# Side-chain replacements in a nanobody designed against a protein adenylyltransferase

The starting design was a 117-residue nanobody (VHH) that lay across loops and helices of its target, a protein adenylyltransferase. All structures and binding changes described here were computed predictions, not experimental observations.

Target sequence: MTLNDATNRAAGDYAAGGSDVRQLIEVADRDPHDAASGVFARTVLLAERGWAPTGDLSELQAIHRALFDGVYGDAGLLRTKDVKDHSTQRDAASDSGDESGRDEDPEAFFPAGLIDTGAMNISTELSEKRNLRNLDRDDFTRGLAKIYDELGYLHPFKGGNAMVLRIFASRLAHDAGWDLDWGLVSRQDYKQAKRLAYTGDISGFEKLFAAIQRPANPTRVFLIAGWDQGPAH

Starting design: QLQLVESGGGLVQAGGSLRLSCTASGSTSYMGWFRQGPGKEREFVAVIFIKRGRTYYVDSVKGRFTISRDNAKNTLYLQMNSLKSEDTAVYYCAAAGVGSVEDFDYWGKGTRVTVSS

Backbone model:
């Protein structure tokens, strides 16, 4: 995410304690063509205020609304049209000259008309697994990989799905005793994990989460404070 | 043009089982079952995503119905166990073709299931 210069300075002032998040949002919103800066500022606000950790579609919608309200007109709204997942296609520049394995017809995301049903199936599965709590490391990694893949395929919004999903996954992990270091994830490893998952093989996501997951630090300031500080529900 | 042909409907006693079949004439991204009971709107029952092998169900049939596919026969199945009178409906096979821009584009003619008490 690349911030404009004014937003970058305002983020520095915020981090140093010289301003509050409202000032950061005001600066970021000065250029309505720079959605990345507006979203960044709202991510900081979401971290301060938190949200209700309901473990279902309403949590995803609340996160999406918080990130995109005032930036895009569809904040919190489910998509109504089917879309294709182009993230699994090989880029000509990043792939070798090997054309034999290229997928010429990208996979569709979950059918838009069934998003509510798909989300309910996934949230029921998560609830039956007790929100992945009280699991050893390997069982948690496997459970997270499965839920993450299912929610990624669900793809409930027109845009911003990956960001919403990472925030949700980080909250789920933290409540289960784990933190996730997304900075360790490469774009190529992520794309490969998705390609494998489209064939029913989640081992790519299992490897990804095993590499970035660590025990939650009980003394650190919780950047996902909404898990216990959001709305009382 | 994708064609879907259902079979396997019939009369069965409550608590009994029945297996529906649907043969597709071509490739599909996902296939599923819908049903329409007397005086009710058509409702989703189950879907299987062909490449991923993943399945999803409406809550009222979860644990009782199993959707599956025989790749060699290009045939979709719905195994219905512990049937109840409220499962009485015409069951429709539906599919999305490869490259489709609509949810379920192709529909069978339906097969009637009657569950007697």
């Amino acid at each position: 995410m690349t911030l404009n210069d004014a937003t970058n300075r305002a983020a520095g002032d915020y981090a140093a304690g010289g301003s509050d998040v409202r000032q950061l949002i005001e600066v970021a919103d000065r250029d309505p063509h720079d959605a990345a800066s507006g979203v960044f500022a709202r991510t900081v606000l979401l971290a301060e205020r938190g949200w209700a950790p309901t473990g279902d579609l309403s949590e995803l919608q609340a996160i999406h609304r918080a990130l995109f309200d005032g930036v895009y007109g569809d904040a919190g709204l489910l998509r109504t049209k089917d879309v294709k997942d182009h993230s699994t296609q090989r880029d000509a520049a990043s792939d070798s000259g090997d054309e034999s394995g290229r997928d010429e017809d990208p996979e569709a995301f979950f059918p838009a008309g069934l998003i509510d049903t798909g989300a309910m199936n996934i949230s029921t599965e998560l609830s039956e697994k007790r929100n992945l709590r009280n699991l050893d490391r390997d069982d948690f990694t496997r459970g997270l990989a499965k839920i993450y893949d299912e929610l990624g395929y669900l793809h409930p919004f027109k845009g911003g799905n990956a960001m919403v999903l990472r925030i949700f996954a980080s909250r789920l992990a933290h409540d289960a005793g784990w933190d996730l270091d997304w900075g360790l994830v490469s774009r190529q490893d992520y794309k490969q994990a998705k390609r494998l998952a489209y064939t029913g093989d989640i081992s790519g996501f299992e490897k990804l989460f095993a590499a970035i997951q660590r025990p939650a630090n009980p003394t650190r300031v919780f950047l996902i404070a909404g898990w216990d500080q959001g709305p009382a529900h | 043009q994708l064609q879907l042909v259902e079979s396997g409907g019939g009369l069965v006693q409550a608590g009994g089982s029945l297996r529906l079949s649907c043969t597709a004439s071509g490739s599909t991204s996902y296939m599923g079952w819908f049903r329409q009971g007397p005086g009710k709107e058509r409702e989703f029952v189950a879907v299987i995503f062909i490449k991923r092998g993943r399945t999803y169900y409406v809550d009222s049939v979860k644990g009782r119905f199993t959707i599956s596919r025989d790749n060699a026969k290009n045939t979709l199945y719905l195994q219905m166990n512990s049937l109840k009178s409220e499962d009485t409906a015409v069951y429709y096979c539906a599919a999305a073709g490869v490259g489709s821009v609509e949810d379920f584009d192709y529909w069978g003619k339906g097969t009637r299931v009657t569950v007697s008490s």

Residues are numbered sequentially along each chain, not by an antibody convention. The binder's Y30, F44, F49, Y56 and F104 formed an aromatic surface against the target loop carrying F110, P111 and L114 and the neighbouring helices. In the second complementarity-determining region (CDR2), K51, R52 and R54 made salt bridges with target E107, D149 and E150, respectively. In CDR3, D103 lay near target D82.

Trial 1. Following Y30I/R52I/D103L, the target was predicted to be bound far worse than by the starting design, which remained the current lead. Binder Y30 had rested against target P111, R52 had paired with target D149 and lain along Y153 and Y198, and D103 had hydrogen-bonded to target D82 and G113. Aliphatic side chains cannot supply such polar interactions, but the variant could not be placed reliably, and no single replacement could be blamed.

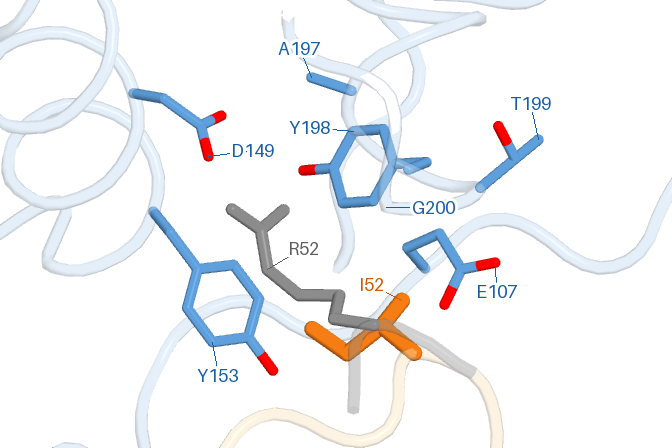
The R52I site, with the old side chain in gray, the new one in orange and target residues including D149, Y153 and Y198 in blue. In every panel, a dashed line is a polar contact in that particular model; the discussion ignores those that don't recur across predictions.

Trial 2. Modelled binding after A96R improved, and the variant became the current lead. The alanine, in CDR3, had made no consistent contact, whereas the arginine formed a salt bridge with target D82. A long cationic side chain probably suited this acidic loop residue, which otherwise faced the like charge of binder D103.

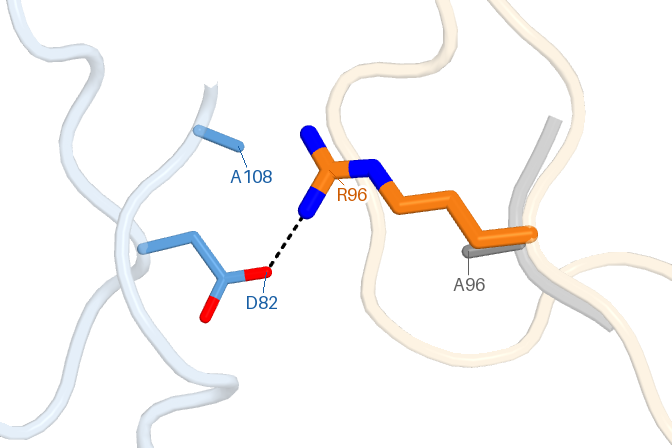
A96R with target D82 and A108.

Trial 3. For K51R/G53K/E102K, predicted binding was higher, and all three replacements were carried forward. R51 kept the salt bridge to target E107, K53 brushed target T199 where glycine had made no lasting contact, and K102 gave up the glutamate's marginal contact with target D82. Elsewhere, binder V98 settled against target D105, while salt bridges from binder R54 to target E125 and from binder R96 to target D82 were lost. Added positive charge may have suited this largely acidic site, although the individual contributions were not separated.

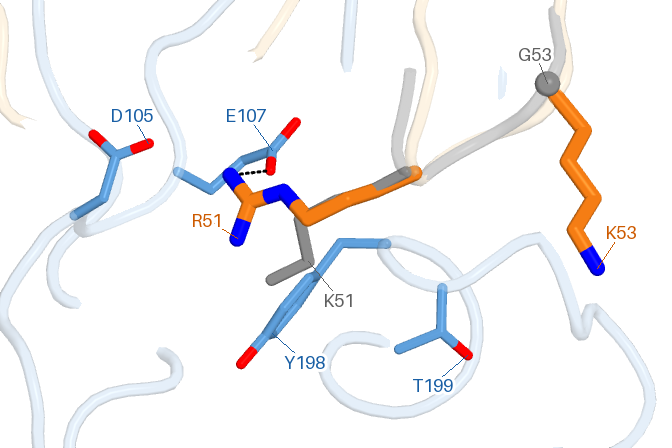
K51R and G53K with target D105, E107, Y198 and T199.

Trial 4. Following R52M/R96L/F104L, the target was expected to be bound much more weakly than by the current lead. R52 had engaged target D149, Y153 and Y198, R96 had sat near the like-charged target K84, and F104 had leaned on target L114. No dependable arrangement of the complex emerged. As in trial 1, R52 was removed along with other residues, so its share of the loss was unknown.

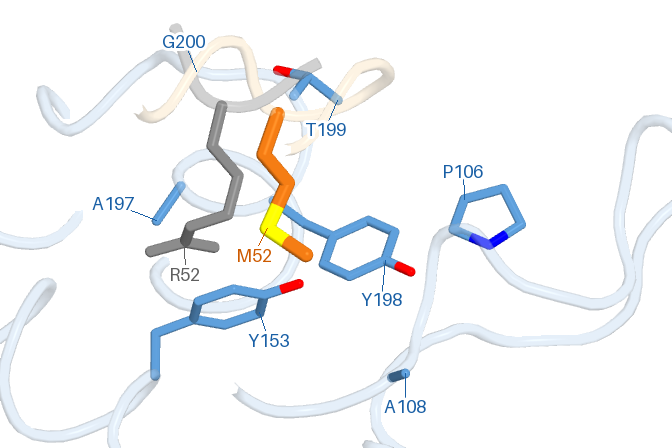
R52M among target residues including Y153, A197, Y198 and T199.

Trial 5. Computed binding after G99N remained comparable, and glycine was retained. The backbone of this CDR3 residue had hydrogen-bonded to target D105. Asparagine only grazed D105, and binder V98 no longer packed there, which suggested that these contacts could be given up at little cost.

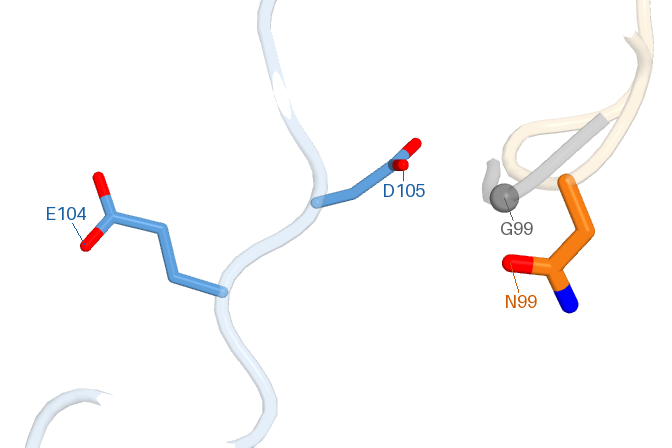
G99N beside target E104 and D105.

Trial 6. For F49W/R51L/R52I, predicted binding was far lower, and the current lead stood. F49 had nestled against target F110, P111 and Y153, while R51 and R52 had paired with target E107 and D149. The variant's position on the target was uncertain. The larger ring, the loss of the CDR2 charges or both could have been responsible.

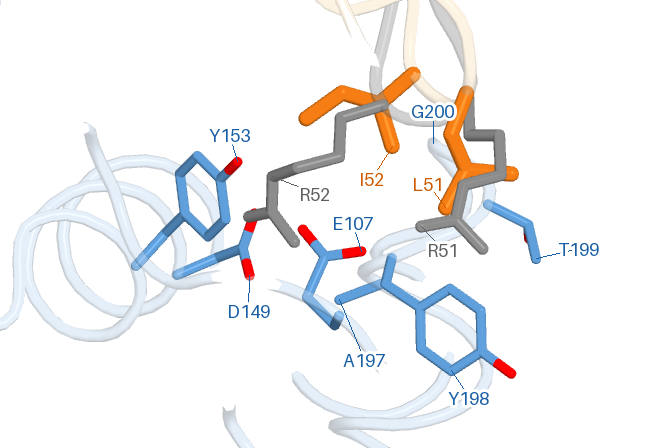
R52I and R51L, with the variant superimposed on the earlier design's pose, near target E107, D149, Y153 and Y198.

Trial 7. Following K53T, the target was modelled as less well bound than by the current lead, so lysine stayed. Its faint contact with target T199 disappeared. In CDR3, V98 and G99 lost their contacts with target D105, although R96 regained its salt bridge to target D82. The local change seemed too small to explain the result; reduced positive charge may have contributed.

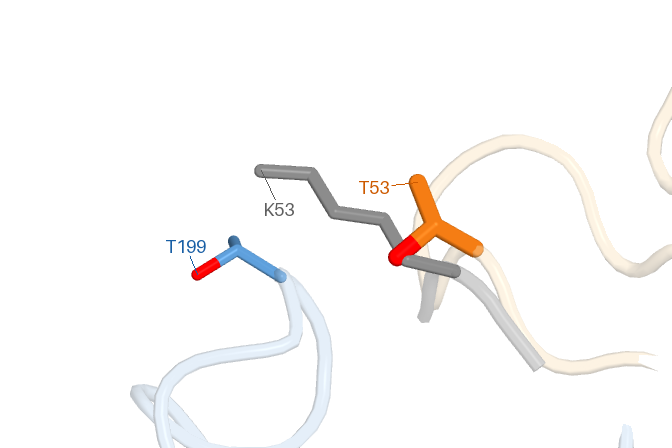
K53T beside target T199.

Trial 8. Predicted binding after R54E deteriorated, and the replacement was dropped. Arginine had been near the like-charged target K146, but glutamate instead faced the acidic D149 and E150 of the same helix, where repulsion was a plausible cause. Binder V98 and G99 also lost contacts with target D105, and binder D103 stopped packing against target D82, while the R96 salt bridge to D82 returned.

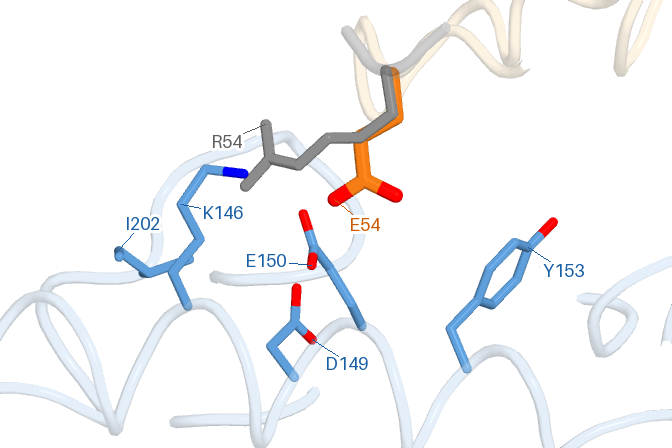
R54E with target K146, D149, E150, Y153 and I202.

Trial 9. For F49W alone, computed binding was far lower, and phenylalanine was kept. Tryptophan touched the same target residues, F110, P111 and Y153, and even added a hydrogen bond to Y153, so the contacts did not account for the loss. The bulkier indole may have fitted poorly between the target's loop and helix. This replacement could have been enough to cause the decline in trial 6.

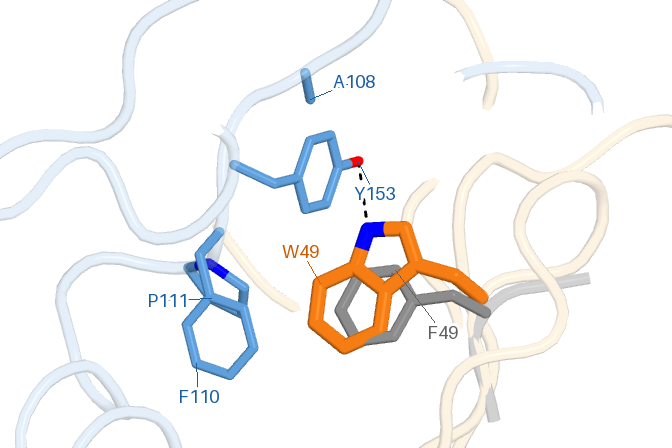
F49W with target A108, F110, P111 and Y153.

Trial 10. Following V98I, the target was predicted to be bound about as well as by the current lead, which was unchanged. Valine had packed against target D105, whereas isoleucine made only glancing contact. An aliphatic side chain beside a charged loop residue probably contributed little in either form.

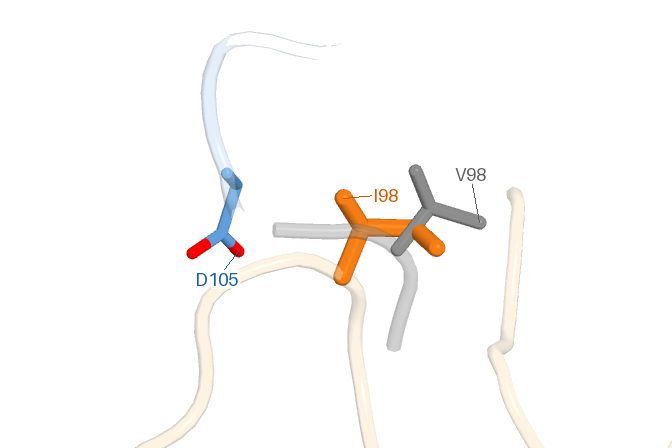
V98I beside target D105.

Trial 11. Modelled binding after D103E improved, and this variant became the current lead. Aspartate had lain against target D82 and P111. Glutamate kept those contacts, added target A112 and hydrogen-bonded to the backbone of A112 and G113. Its extra methylene apparently brought the carboxylate within reach of the loop's backbone amides. The gain came despite continued proximity to the negative charge of D82 and the loss of binder V98's packing against target D105.

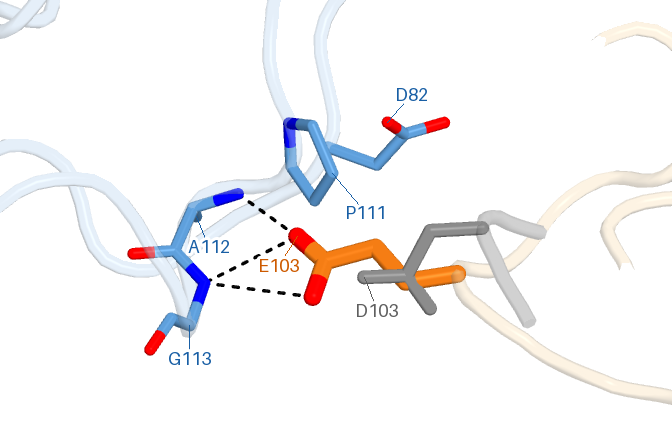
D103E with target D82, P111, A112 and G113.

Trial 12. For Y30V, predicted binding was lower, and tyrosine remained. This CDR1 ring had rested on target P111, a commonly favourable pairing of aromatic and proline rings, and valine was presumably too short to maintain contact. Elsewhere, binder R96 left the vicinity of target K84 and hydrogen-bonded to the backbone of target F109, and binder V101 packed against K84, but these shifts did not compensate.

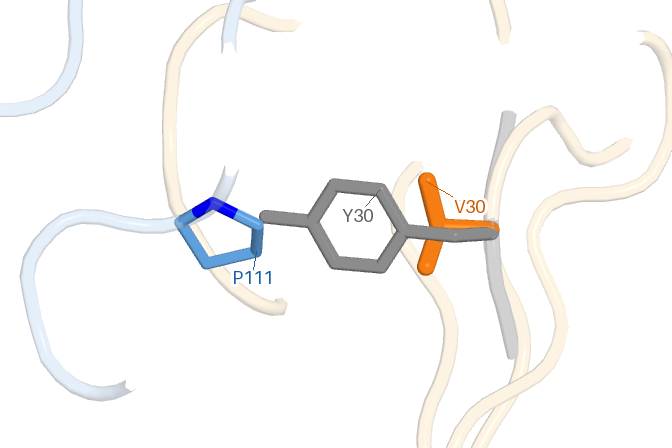
Y30V beside target P111.

Trial 13. Following V101D, the target was expected to be bound better than by the current lead, and the replacement was carried forward. Valine had scarcely reached target D82, whereas aspartate formed a salt bridge with target K84. Exchanging a little-used hydrophobic group in CDR3 for a charge pair was the likely benefit. Together with trial 8, this suggested that the value of an acidic residue depended on its immediate neighbours.

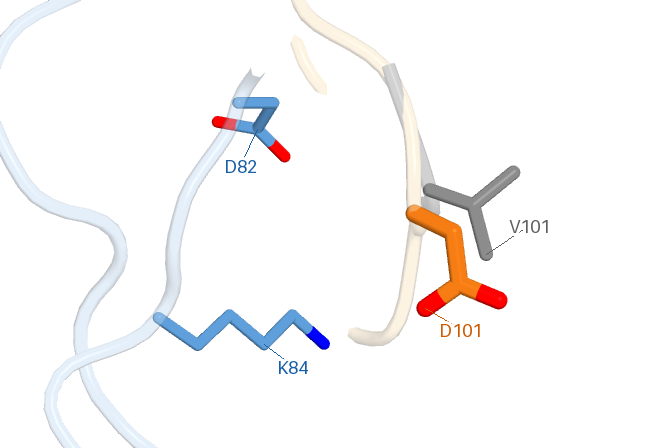
V101D with target D82 and K84.

Trial 14. Computed binding after Y56H remained comparable, and the current lead was kept. Tyrosine, just beyond CDR2, had contacted target F110 and N121. Histidine met both and also target G118, while binder R54 lost a salt bridge to target D149. The smaller ring appeared to be an adequate substitute.

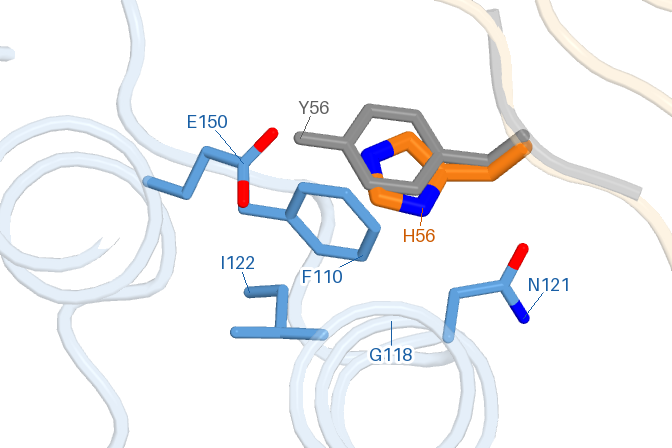
Y56H among target residues including F110, G118 and N121.

Trial 15. For F104I, predicted binding was far lower, and the replacement was discarded. Phenylalanine had covered target P111 and L114, whereas isoleucine held no stable contact. Other CDR3 contacts also changed: S100 lost its backbone hydrogen bond to target K84, R96 was no longer near K84, and E103 ceased packing against target D82. The ring probably both filled a hydrophobic patch and supported the loop, which a shorter, branched side chain could not do. F104L may have had a similar effect in trial 4.

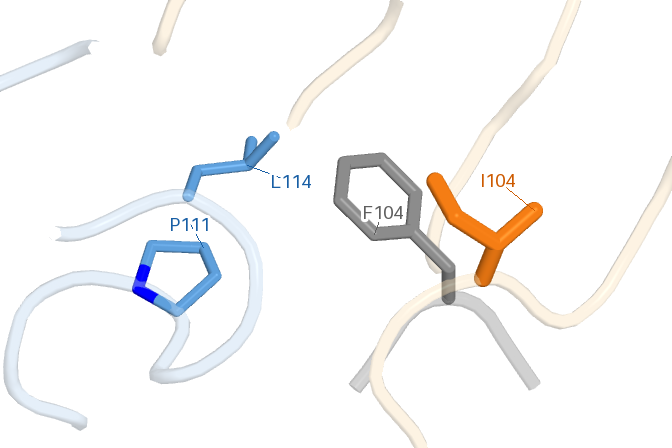
F104I with target P111 and L114.

Trial 16. Following G99K, the target was modelled as bound about as well as by the current lead, and glycine again stayed. Its backbone hydrogen bond to target D105 gave way to slight lysine contacts with target K84 and D105, without a salt bridge. As in trial 5, the position seemed to tolerate a polar side chain without profiting from it.

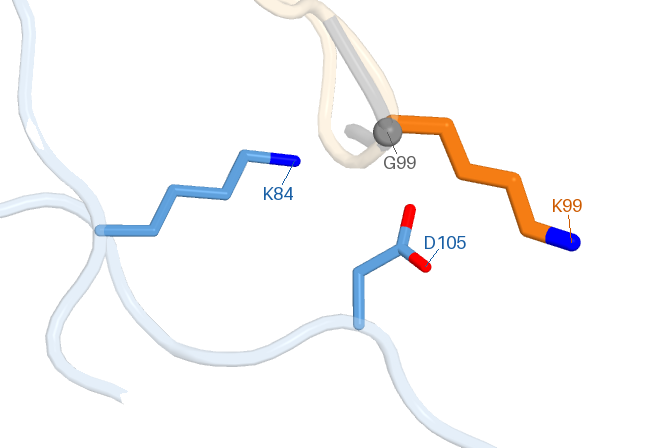
G99K with target K84 and D105.

The best design overall came from trial 13 and carried K51R/G53K/A96R/V101D/E102K/D103E. It was predicted to bind far better than the starting design, and its interface was modelled with confidence.

Final design: QLQLVESGGGLVQAGGSLRLSCTASGSTSYMGWFRQGPGKEREFVAVIFIRRKRTYYVDSVKGRFTISRDNAKNTLYLQMNSLKSEDTAVYYCAARGVGSDKEFDYWGKGTRVTVSS

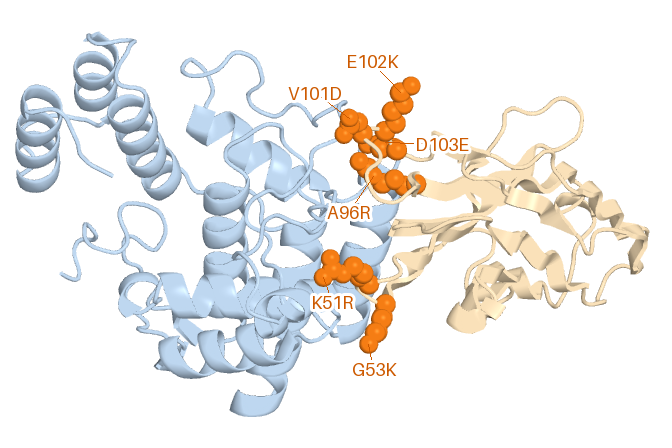
The whole final complex, with the target in pale blue, the binder in pale orange and side chains that differ from the start as orange spheres.

The predictions favoured a binder with an aromatic core against target F110, P111 and L114. Phenylalanine was strongly preferred to tryptophan at binder position 49 and to isoleucine at 104, and tyrosine was preferred to valine at 30. Position 56 accepted tyrosine or histidine. Binder F44, against target L114 and T117, and Y57, whose backbone bonded to target N121, were never varied.

Around that core, the predictions favoured well-placed charges in the binder: arginine at 96 near target D82, aspartate at 101 for target K84, and glutamate at 103 for the backbone of target A112 and G113. They also favoured a basic CDR2, including K53 and R54. Binder R52 engaged target D149, Y153 and Y198, and every variant lacking it fared far worse, although it was never replaced alone. Positions 98 and 99 tolerated the replacements tried. The changes to avoid were enlarging the ring at 49, making 30 or 104 aliphatic, and removing positive charge from CDR2, including placing an acid opposite target D149 and E150.